The surface this binder covered was a stretch of beta sheet and its neighbouring loops, on a fluoroacetyl-CoA-specific thioesterase-like domain-containing protein. The binder was a nanobody of 115 residues. All the structures and binding outcomes you will meet here were predicted by computation, and none came from an assay.

Here is the target: MKDALKPGLAYEFRYQVPLERTVPHLLPESEEFQQMPKVLASGFMVGLIEWACIQAIKPFLDWPREQTVGIGFQLSHSAPTPPGHTVTIRVELSQVEGRKLTFMVQAADESELISQGVHERFIIDADRFRIKAASKAR

And here is the starting nanobody: QVQLQESGGGLVQAGGSLRLSCAASGSISGVYAMTWYRQAPGKQREWVATMDKRGKTVYASSVEGRFTLSRDNAKNTVYLQMNSLKPEDTAVYYCNLWSPRGDYWGQGTQVTVSS

Structure prediction before any mutation:
């Protein structure tokens, strides 16, 4: 990782929510989810927050050899967002502890704040991580 | 370009109260959120409370029931009323404004709660 990866790094990410990112699509095999309201699913919102953090730090990594994986979340999801509406996500790198990165995050849709909290990511070598993950399948 | 000025910090005994103010140099209508954070020496910056553009408030569990956000739109100011203060509330308190134009921070105001 580059020396310029320091606390205070901020990034804004925007995403128009498609129907396919609503609750019925989160786990298509789930009969329960298929019957639930068509609003942005919390699981997909978490994915968007991960993506925002990944985009924020990518210029400071030797991508794709250096990547990050999510290792922690403490996030609220306090309001529904209909499909077709835009979510705006703000992330700020608040701490760097070796390869551990801590982000403060907020998300809003066109009407209101919908999420805030903390997200942690860990810098990895992609090839070593893949090998480590494959060793569990033995 | 929005400037933020926090005020109202100081030294107070445990169990006491303070009211922090965050005054913005321009309109706060249309912002996504106004947020208070705090940072004690040697600790990570911690979220305290947020008010969105509709006036909806949310609080960290450590302060819920003791701290209250309010605003005065005519003065472009958000207030943090802090009651039943504890030594663990000692920190520099920062105001943040998040808007479509950007993300702005004040310089912070010190709150010290003596036991």
């Amino acid at each position: 990782m580059k020396d310029a990866l320091k606390p205070g790094l901020a990034y804004e990410f925007r995403y128009q929510v498609p129907l396919e990112r609503t609750v019925p699509h989160l786990l298509p095999e789930s009969e329960e989810f298929q019957q639930m309201p068509k609003v942005l699913a919390s699981g997909f919102m978490v994915g968007l927050i991960e993506w925002a953090c990944i985009q924020a730090i990518k210029p400071f990594l030797d991508w794709p050899r250096e990547q990050t994986v999510g290792i922690g979340f403490q996030l609220s999801h306090s309001a529904p967002t209909p499909p077709g509406h835009t979510v705006t996500i703000r992330v700020e790198l608040s701490q760097v502890e070796g390869r551990k990165l801590t982000f403060m995050v907020q998300a809003a849709d066109e009407s209101e704040l919908i999420s805030q909290g903390v997200h942690e990511r860990f810098i990895i070598d992609a090839d070593r991580f893949r090998i480590k993950a494959a060793s569990k399948a033995r | 370009q929005v400037q933020l000025q926090e005020s109202g910090g100081g030294l107070v005994q445990a169990g006491g109260s303070l009211r922090l103010s965050c005054a913005a140099s321009g309109s706060i209508s249309g912002v996504y959120a106004m947020t208070w954070y705090r940072q004690a020496p040697g600790k990570q910056r911690e979220w305290v409370a947020t008010m969105d553009k509709r006036g909806k408030t949310v609080y960290a569990s450590s302060v819920e029931g003791r701290f209250t956000l309010s605003r005065d739109n005519a003065k472009n100011t958000v207030y943090l009323q802090m009651n039943s203060l504890k030594p663990e509330d000692t920190a520099v308190y920062y105001c943040n404004l998040w808007s479509p134009r950007g993300d702005y921070w004040g310089q912070g105001t010190q709150v010290t709660v003596s036991s």

Numbering runs sequentially along each chain, with no antibody scheme. On the target's strands, charged Arg90 and Glu92 lay near Met104, Gln106 and Gln116, and a loop carried Glu110, Ser111, Glu112 and Leu113. The nanobody set CDR1 and CDR3 against the strands and CDR2 against that loop, with its framework contributing too. A script chose the mutations, always in the binder, and each design was built from and compared with the current lead, the best design up to then.

We begin in CDR3, with tryptophan 98 to methionine, which was expected to weaken the complex greatly. The tryptophan had hydrogen-bonded to the target's Glu12 and rested against Thr88, Ile89, Arg90, Gln106, Ala107 and Ala108. With methionine, no reliable binding arrangement emerged. A thin, flexible chain probably could not replace so broad a ring.

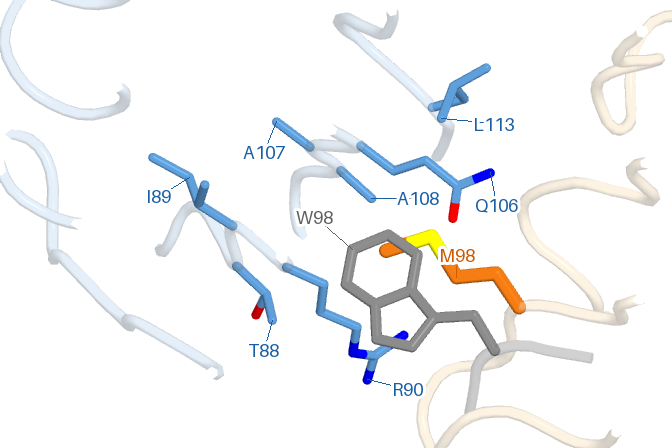
Tryptophan 98 to methionine near Thr88, Arg90 and Gln106, with the old side chain gray, the new one orange and target residues blue. Each close-up shows one of several predicted models, with close polar atoms joined by dashes; the text follows the consensus of the predictions, so the two can differ.

Next came aspartate 103 to proline, also in CDR3. In simulations, this variant was predicted to bind far less favorably than the current lead. The aspartate had formed a salt bridge with the target's Arg90, while sitting near the like charge of Glu92. Proline offers no polar side chain and constrains the backbone, and either could explain why the binder's placement became uncertain.

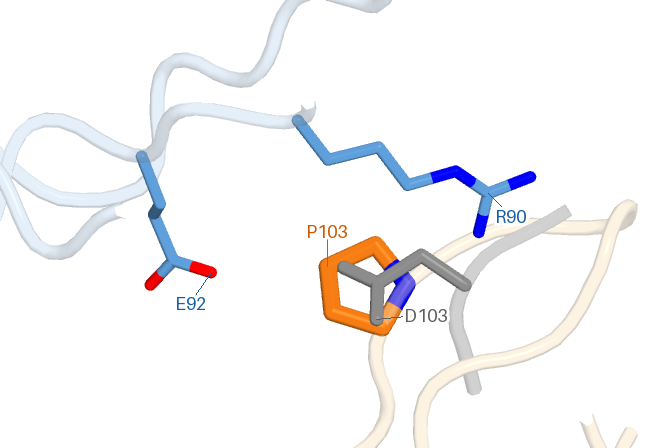
Aspartate 103 to proline, with the target's Arg90 and Glu92.

For tryptophan 98 to leucine, the predicted verdict was strongly unfavorable. No dependable complex was found. Leucine is hydrophobic, but it has neither the indole's flat face for covering the target's strands nor its NH for Glu12.

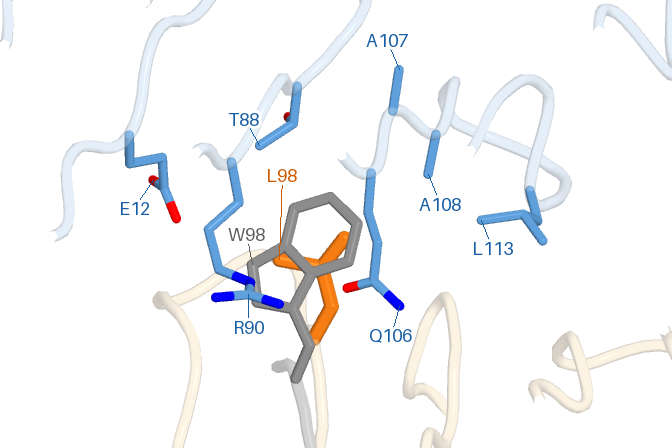
Tryptophan 98 to leucine, with the target's Glu12, Thr88, Arg90 and Gln106.

In CDR2, aspartate 52 to proline was expected to make the complex much weaker. The aspartate had lain against the target's Glu112, so removing its charge might sound attractive. But the variant could not be placed with confidence, perhaps because proline distorted the loop.

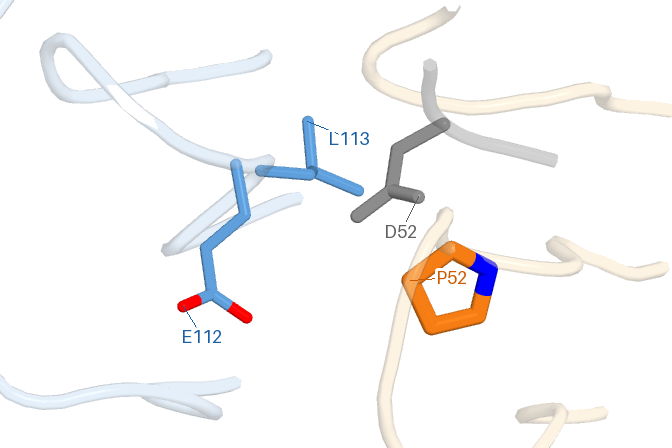
Aspartate 52 to proline, with the target's Glu112 and Leu113.

With aspartate 103 to tyrosine, the nanobody was predicted to bind more favorably and became the current lead. Tyrosine still leaned on the target's Arg90, giving up the salt bridge but also removing the negative charge near Glu92. The whole binder shifted. Its Tyr32 left the target's Thr88 for Ser111, Glu112 and the backbone of Asp109, while its Gln44 and Trp47 lost their hydrogen bonds to Gln95 and Gln116. Charge relief may have helped, though we cannot separate it from that movement.

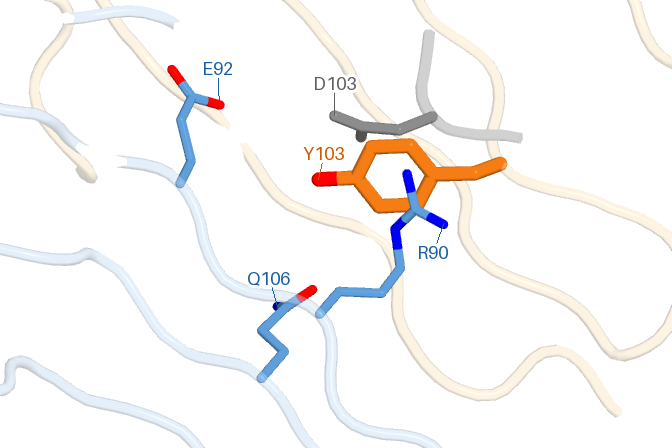
Aspartate 103 to tyrosine, with the target's Arg90, Glu92 and Gln106.

Back in CDR2, arginine 54 to asparagine drew a roughly neutral prediction, and the lead stayed. A salt bridge to the target's Glu112 dwindled to a glancing contact. That bridge was apparently worth little, as is common where water competes for both charges.

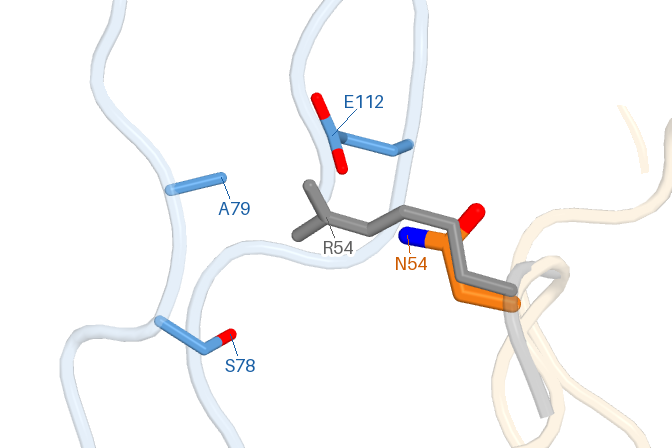
Arginine 54 to asparagine, with the target's Ser78, Ala79 and Glu112.

Tryptophan 98 to glutamine was expected to weaken binding severely. In this lead, the ring covered much the same patch of the target and also reached Leu113. Glutamine can donate a hydrogen bond, yet gave no convincing complex, which suggested that the ring's breadth mattered.

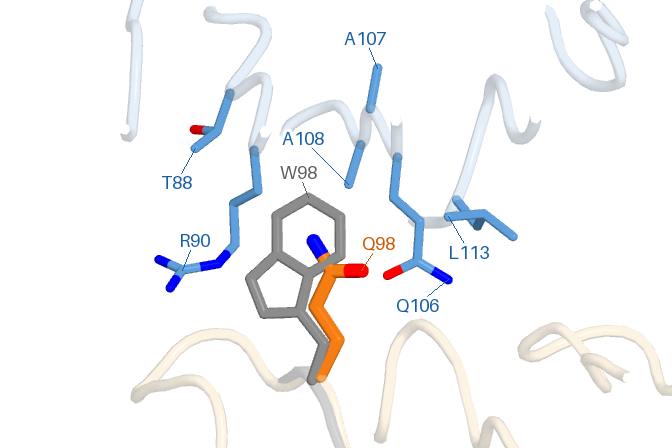
Tryptophan 98 to glutamine, laid onto the earlier design's pose, with the target's Thr88, Arg90, Gln106 and Leu113.

The variant carrying tyrosine 103 to leucine was computed to bind far less favorably. Tyrosine had rested on the target's Arg90, whereas leucine left the binding arrangement unresolved. A purely nonpolar side chain seemed a poor neighbour for this charged patch.

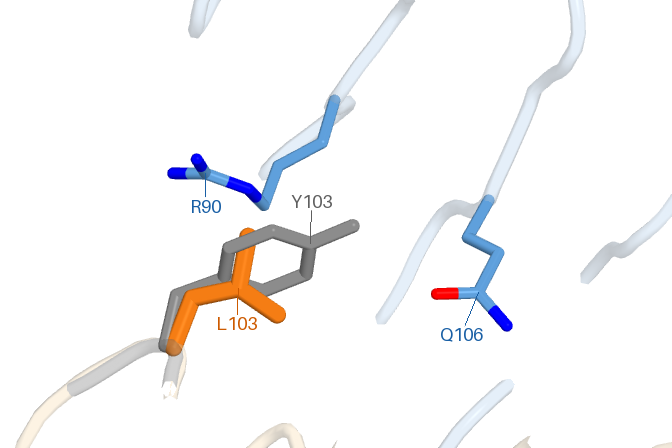
Tyrosine 103 to leucine, laid onto the earlier design's pose, with the target's Arg90 and Gln106.

Then came a combination of aspartate 52 to glycine, valine 58 to leucine and tyrosine 103 to glutamate. Its predicted verdict was unfavorable. Gly52 all but lost contact with the target's Leu113, and Leu58 settled against Gln116. Glu103 restored the salt bridge with Arg90, along with the repulsion near Glu92. Elsewhere, the binder's Tyr32 returned from the target's loop to Thr88, and its Tyr37 and Lys56 gained hydrogen bonds to Arg90 and the Ser78 backbone. No single mutation could be blamed.

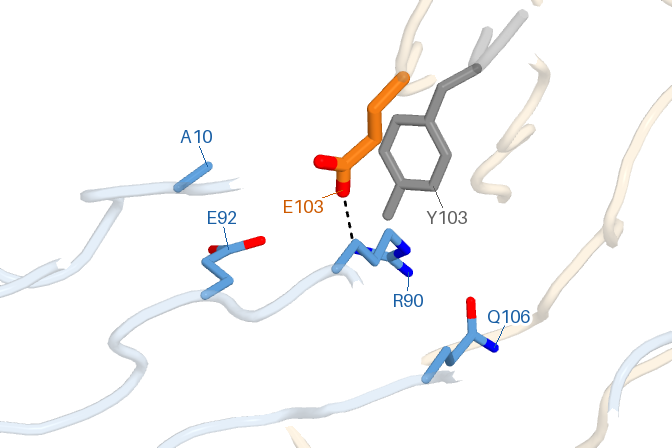
Tyrosine 103 to glutamate, with the target's Arg90, Glu92 and Gln106.

On its own, tyrosine 103 to glutamine was expected to weaken the complex. Glutamine kept the contact with the target's Arg90 and added a hydrogen bond to it, as did the binder's Tyr37. The binder's Arg45 and Trp47 also gained contacts, while Tyr32 let go of the target's loop. These changes did not clearly explain the decline.

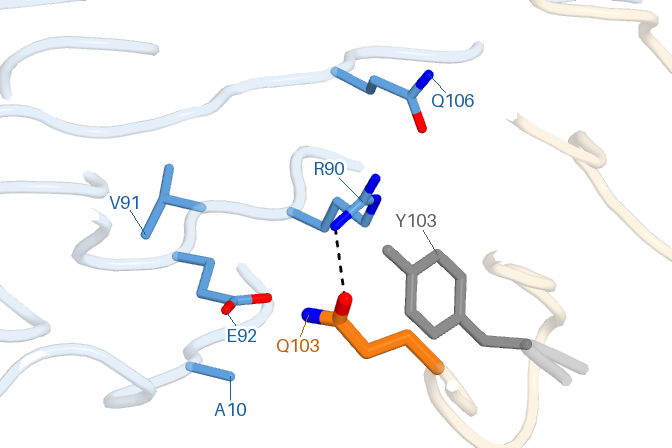
Tyrosine 103 to glutamine, with the target's Arg90, Glu92 and Gln106.

Another design combined threonine 50 to serine, arginine 54 to asparagine and valine 58 to phenylalanine, all in CDR2. In simulations it was predicted to bind more favorably, and all three mutations were carried forward with Tyr103. Ser50 kept the hydrogen bond to the target's Gln116, with less bulk against it. Asn54 exchanged the Glu112 salt bridge for a hydrogen bond to the Ser111 backbone. Where valine had only grazed Gln116, Phe58 lay against Leu113, a natural hydrophobic partner. The binder's Tyr32 moved back to the target's Thr88, its Arg45 met Met104, and its Asp52 came near Glu112 again. The credit belonged to the set.

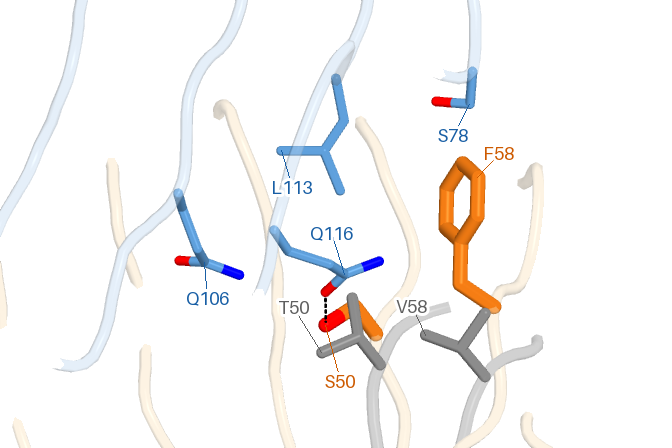
Threonine 50 to serine and valine 58 to phenylalanine, with the target's Gln106, Leu113 and Gln116.

For alanine 33 to arginine and threonine 35 to glycine in CDR1, together with phenylalanine 58 to lysine, the computed verdict was strongly unfavorable. Ala33 and Phe58 had both touched the target's Leu113, and Thr35 had hydrogen-bonded to Gln106. The variant found no trustworthy position. Placing long, charged chains beside a leucine while deleting a hydroxyl could explain that, though the effects were not separable.

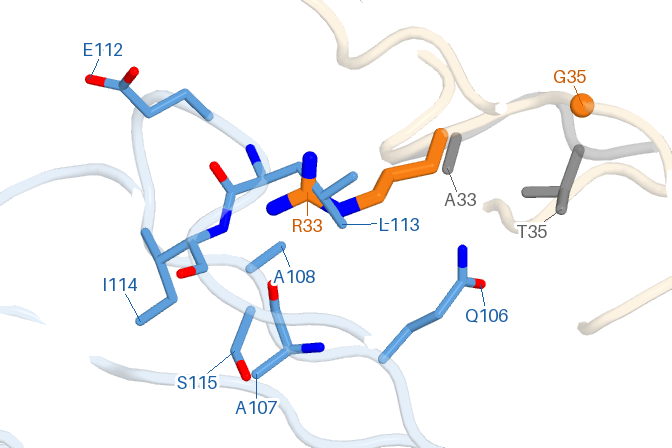
Alanine 33 to arginine and threonine 35 to glycine, laid onto the earlier design's pose, with the target's Gln106, Glu112 and Leu113.

Tyrosine 32 to proline, aspartate 52 to tyrosine and tyrosine 103 to leucine were together expected to weaken the complex greatly. In the lead, Tyr32 covered the target's Thr88 and Ala108, Asp52 touched Leu113, and Tyr103 lay on Arg90 and now hydrogen-bonded to Glu92. No reliable complex remained. Leucine 103 alone had done as much in the previous lead, so we learned little about the other two mutations.

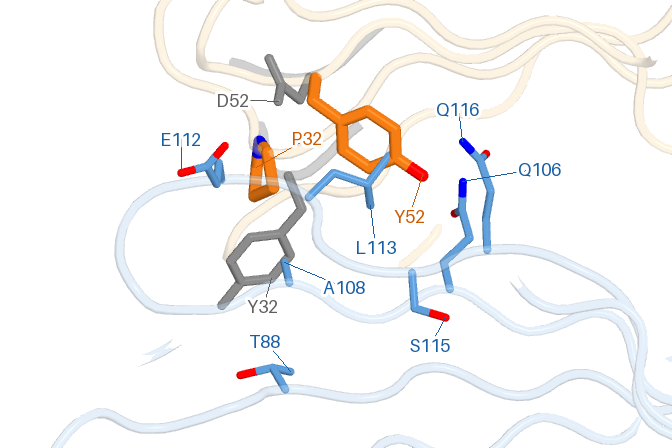
Aspartate 52 to tyrosine and tyrosine 32 to proline, laid onto the earlier design's pose, with the target's Thr88, Ala108, Glu112 and Leu113.

With lysine 56 to arginine, in CDR2, the modelled binder bound less favorably than the current lead. Lysine had only brushed the target's Ser78, whereas arginine hydrogen-bonded to its backbone and formed a salt bridge with Glu112. The binder's Tyr32 lost touch with Thr88, but the contacts gave no clear reason for the outcome.

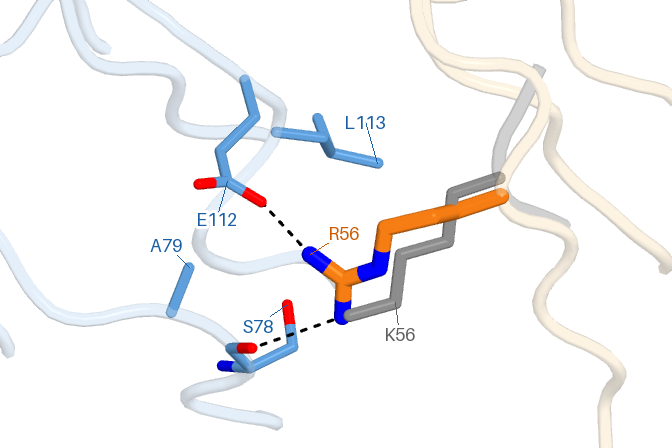
Lysine 56 to arginine, with the target's Ser78, Ala79, Glu112 and Leu113.

Tryptophan 98 to leucine came up again in this newer lead, and the predicted verdict was strongly unfavorable. The ring had been bonded to the target's Glu12 and spread across the strands, and without it the placement was again unreliable. The intervening mutations had evidently not made it dispensable.

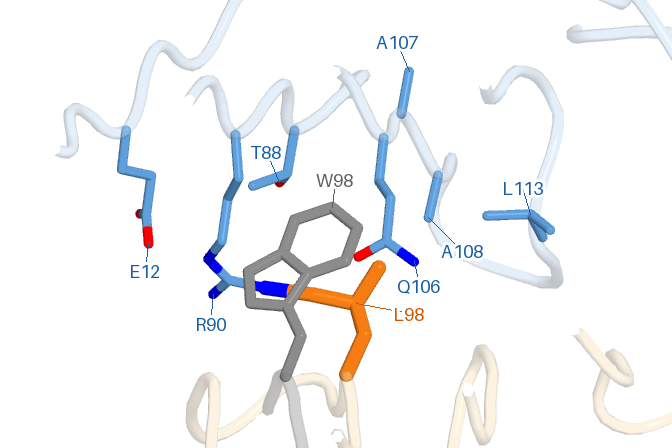
Tryptophan 98 to leucine, with the target's Glu12, Thr88, Arg90 and Ala108.

Aspartate 52 to asparagine, lysine 53 to threonine and tyrosine 103 to glutamate were jointly expected to give a much weaker complex. Asp52 had touched the target's Leu113, Lys53 had reached Ser111 and the Glu110 backbone, and Tyr103 had bonded to Glu92. No credible arrangement emerged. Shortening the lysine or returning an acid near Glu92 may have outweighed any charge relief at 52.

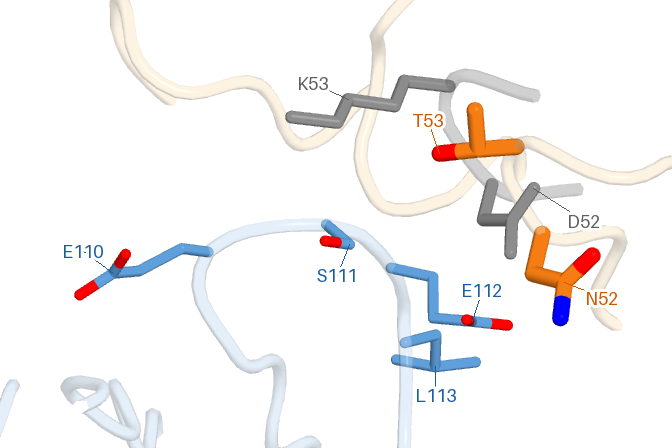
Aspartate 52 to asparagine and lysine 53 to threonine, with the target's Glu110, Ser111, Glu112 and Leu113.

Tyrosine 103 to leucine was then tried alone in this lead, and in simulations it was predicted to bind far less favorably. Leucine could not reproduce the hydroxyl's bond to the target's Glu92, and the model again failed to settle on a complex, consistent with a need for some polarity here.

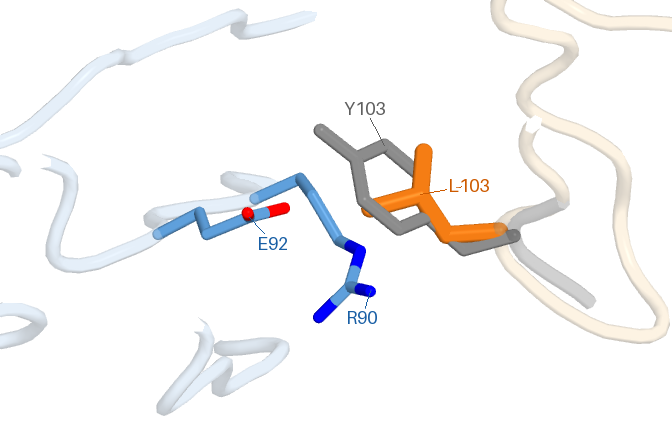
Tyrosine 103 to leucine, laid onto the earlier design's pose, with the target's Arg90 and Glu92.

For tyrosine 103 to asparagine, the predicted verdict was favorable, and this design became the current lead. Asparagine stayed against the target's Arg90 and gave up the bond to Glu92, while the binder's Tyr37 and Asn96 both gained hydrogen bonds to Arg90. A short, neutral amide may have left room for those neighbours without repelling Glu92. The longer glutamine had fallen short of tyrosine, though in a different lead.

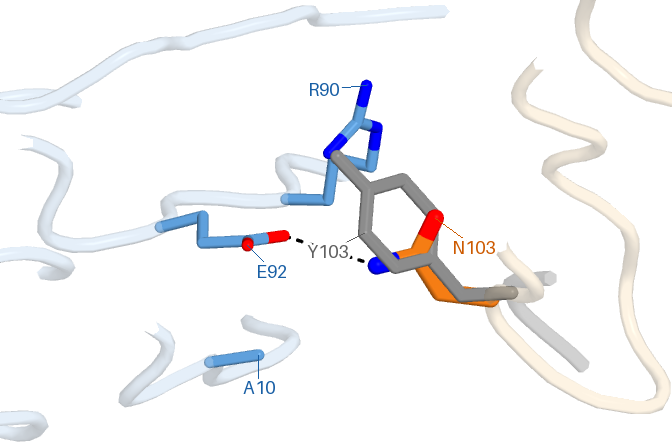
Tyrosine 103 to asparagine, with the target's Ala10, Arg90 and Glu92.

That was the best design overall, predicted to bind far better than the start and with a confidently modelled interface. It differed from the start by threonine 50 to serine, arginine 54 to asparagine, valine 58 to phenylalanine and aspartate 103 to asparagine.

Here is its sequence: QVQLQESGGGLVQAGGSLRLSCAASGSISGVYAMTWYRQAPGKQREWVASMDKNGKTFYASSVEGRFTLSRDNAKNTVYLQMNSLKPEDTAVYYCNLWSPRGNYWGQGTQVTVSS

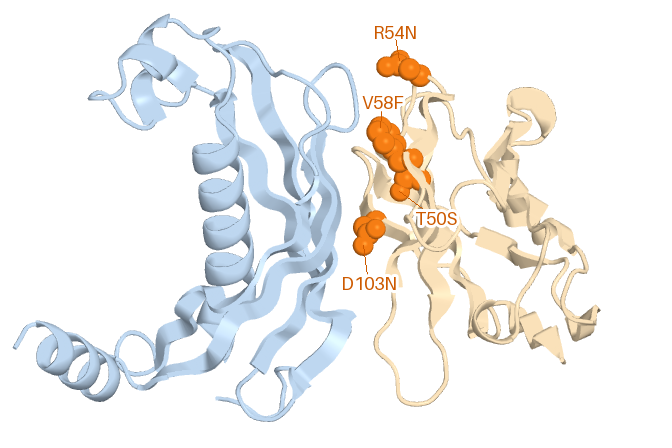
The whole final complex, with the target pale blue, the binder pale orange and the side chains that differ from the start as orange spheres.

So what did this target want from a binder? Above all, the predictions favored tryptophan at binder position 98, spread over the target's strands from Thr88 to Ala108 and bonded to Glu12. Methionine, leucine and glutamine all fell far short. At 103, facing the target's Arg90 and Glu92, they favored an uncharged side chain with a polar group, asparagine first and then tyrosine, although glutamine showed that this description alone was not enough.

In CDR2, they favored Ser50, Asn54 and Phe58 as a set, offering small polar groups to the target's Gln116 and Ser111 backbone and a ring to Leu113. The binder's Tyr32, Ala33, Thr35 and Lys53 kept their places at the interface, but were only changed in combinations. Its framework residues Tyr37, Arg45, Trp47 and Trp105 completed the contact around the target's Met104 and Gln116, and were never varied.

The predictions argued against proline at 52 or 103, and against leucine or an acid at 103. They also gave little reason to chase salt bridges, since losing one to the target's Glu112 made about no difference, and gaining one came with weaker computed binding.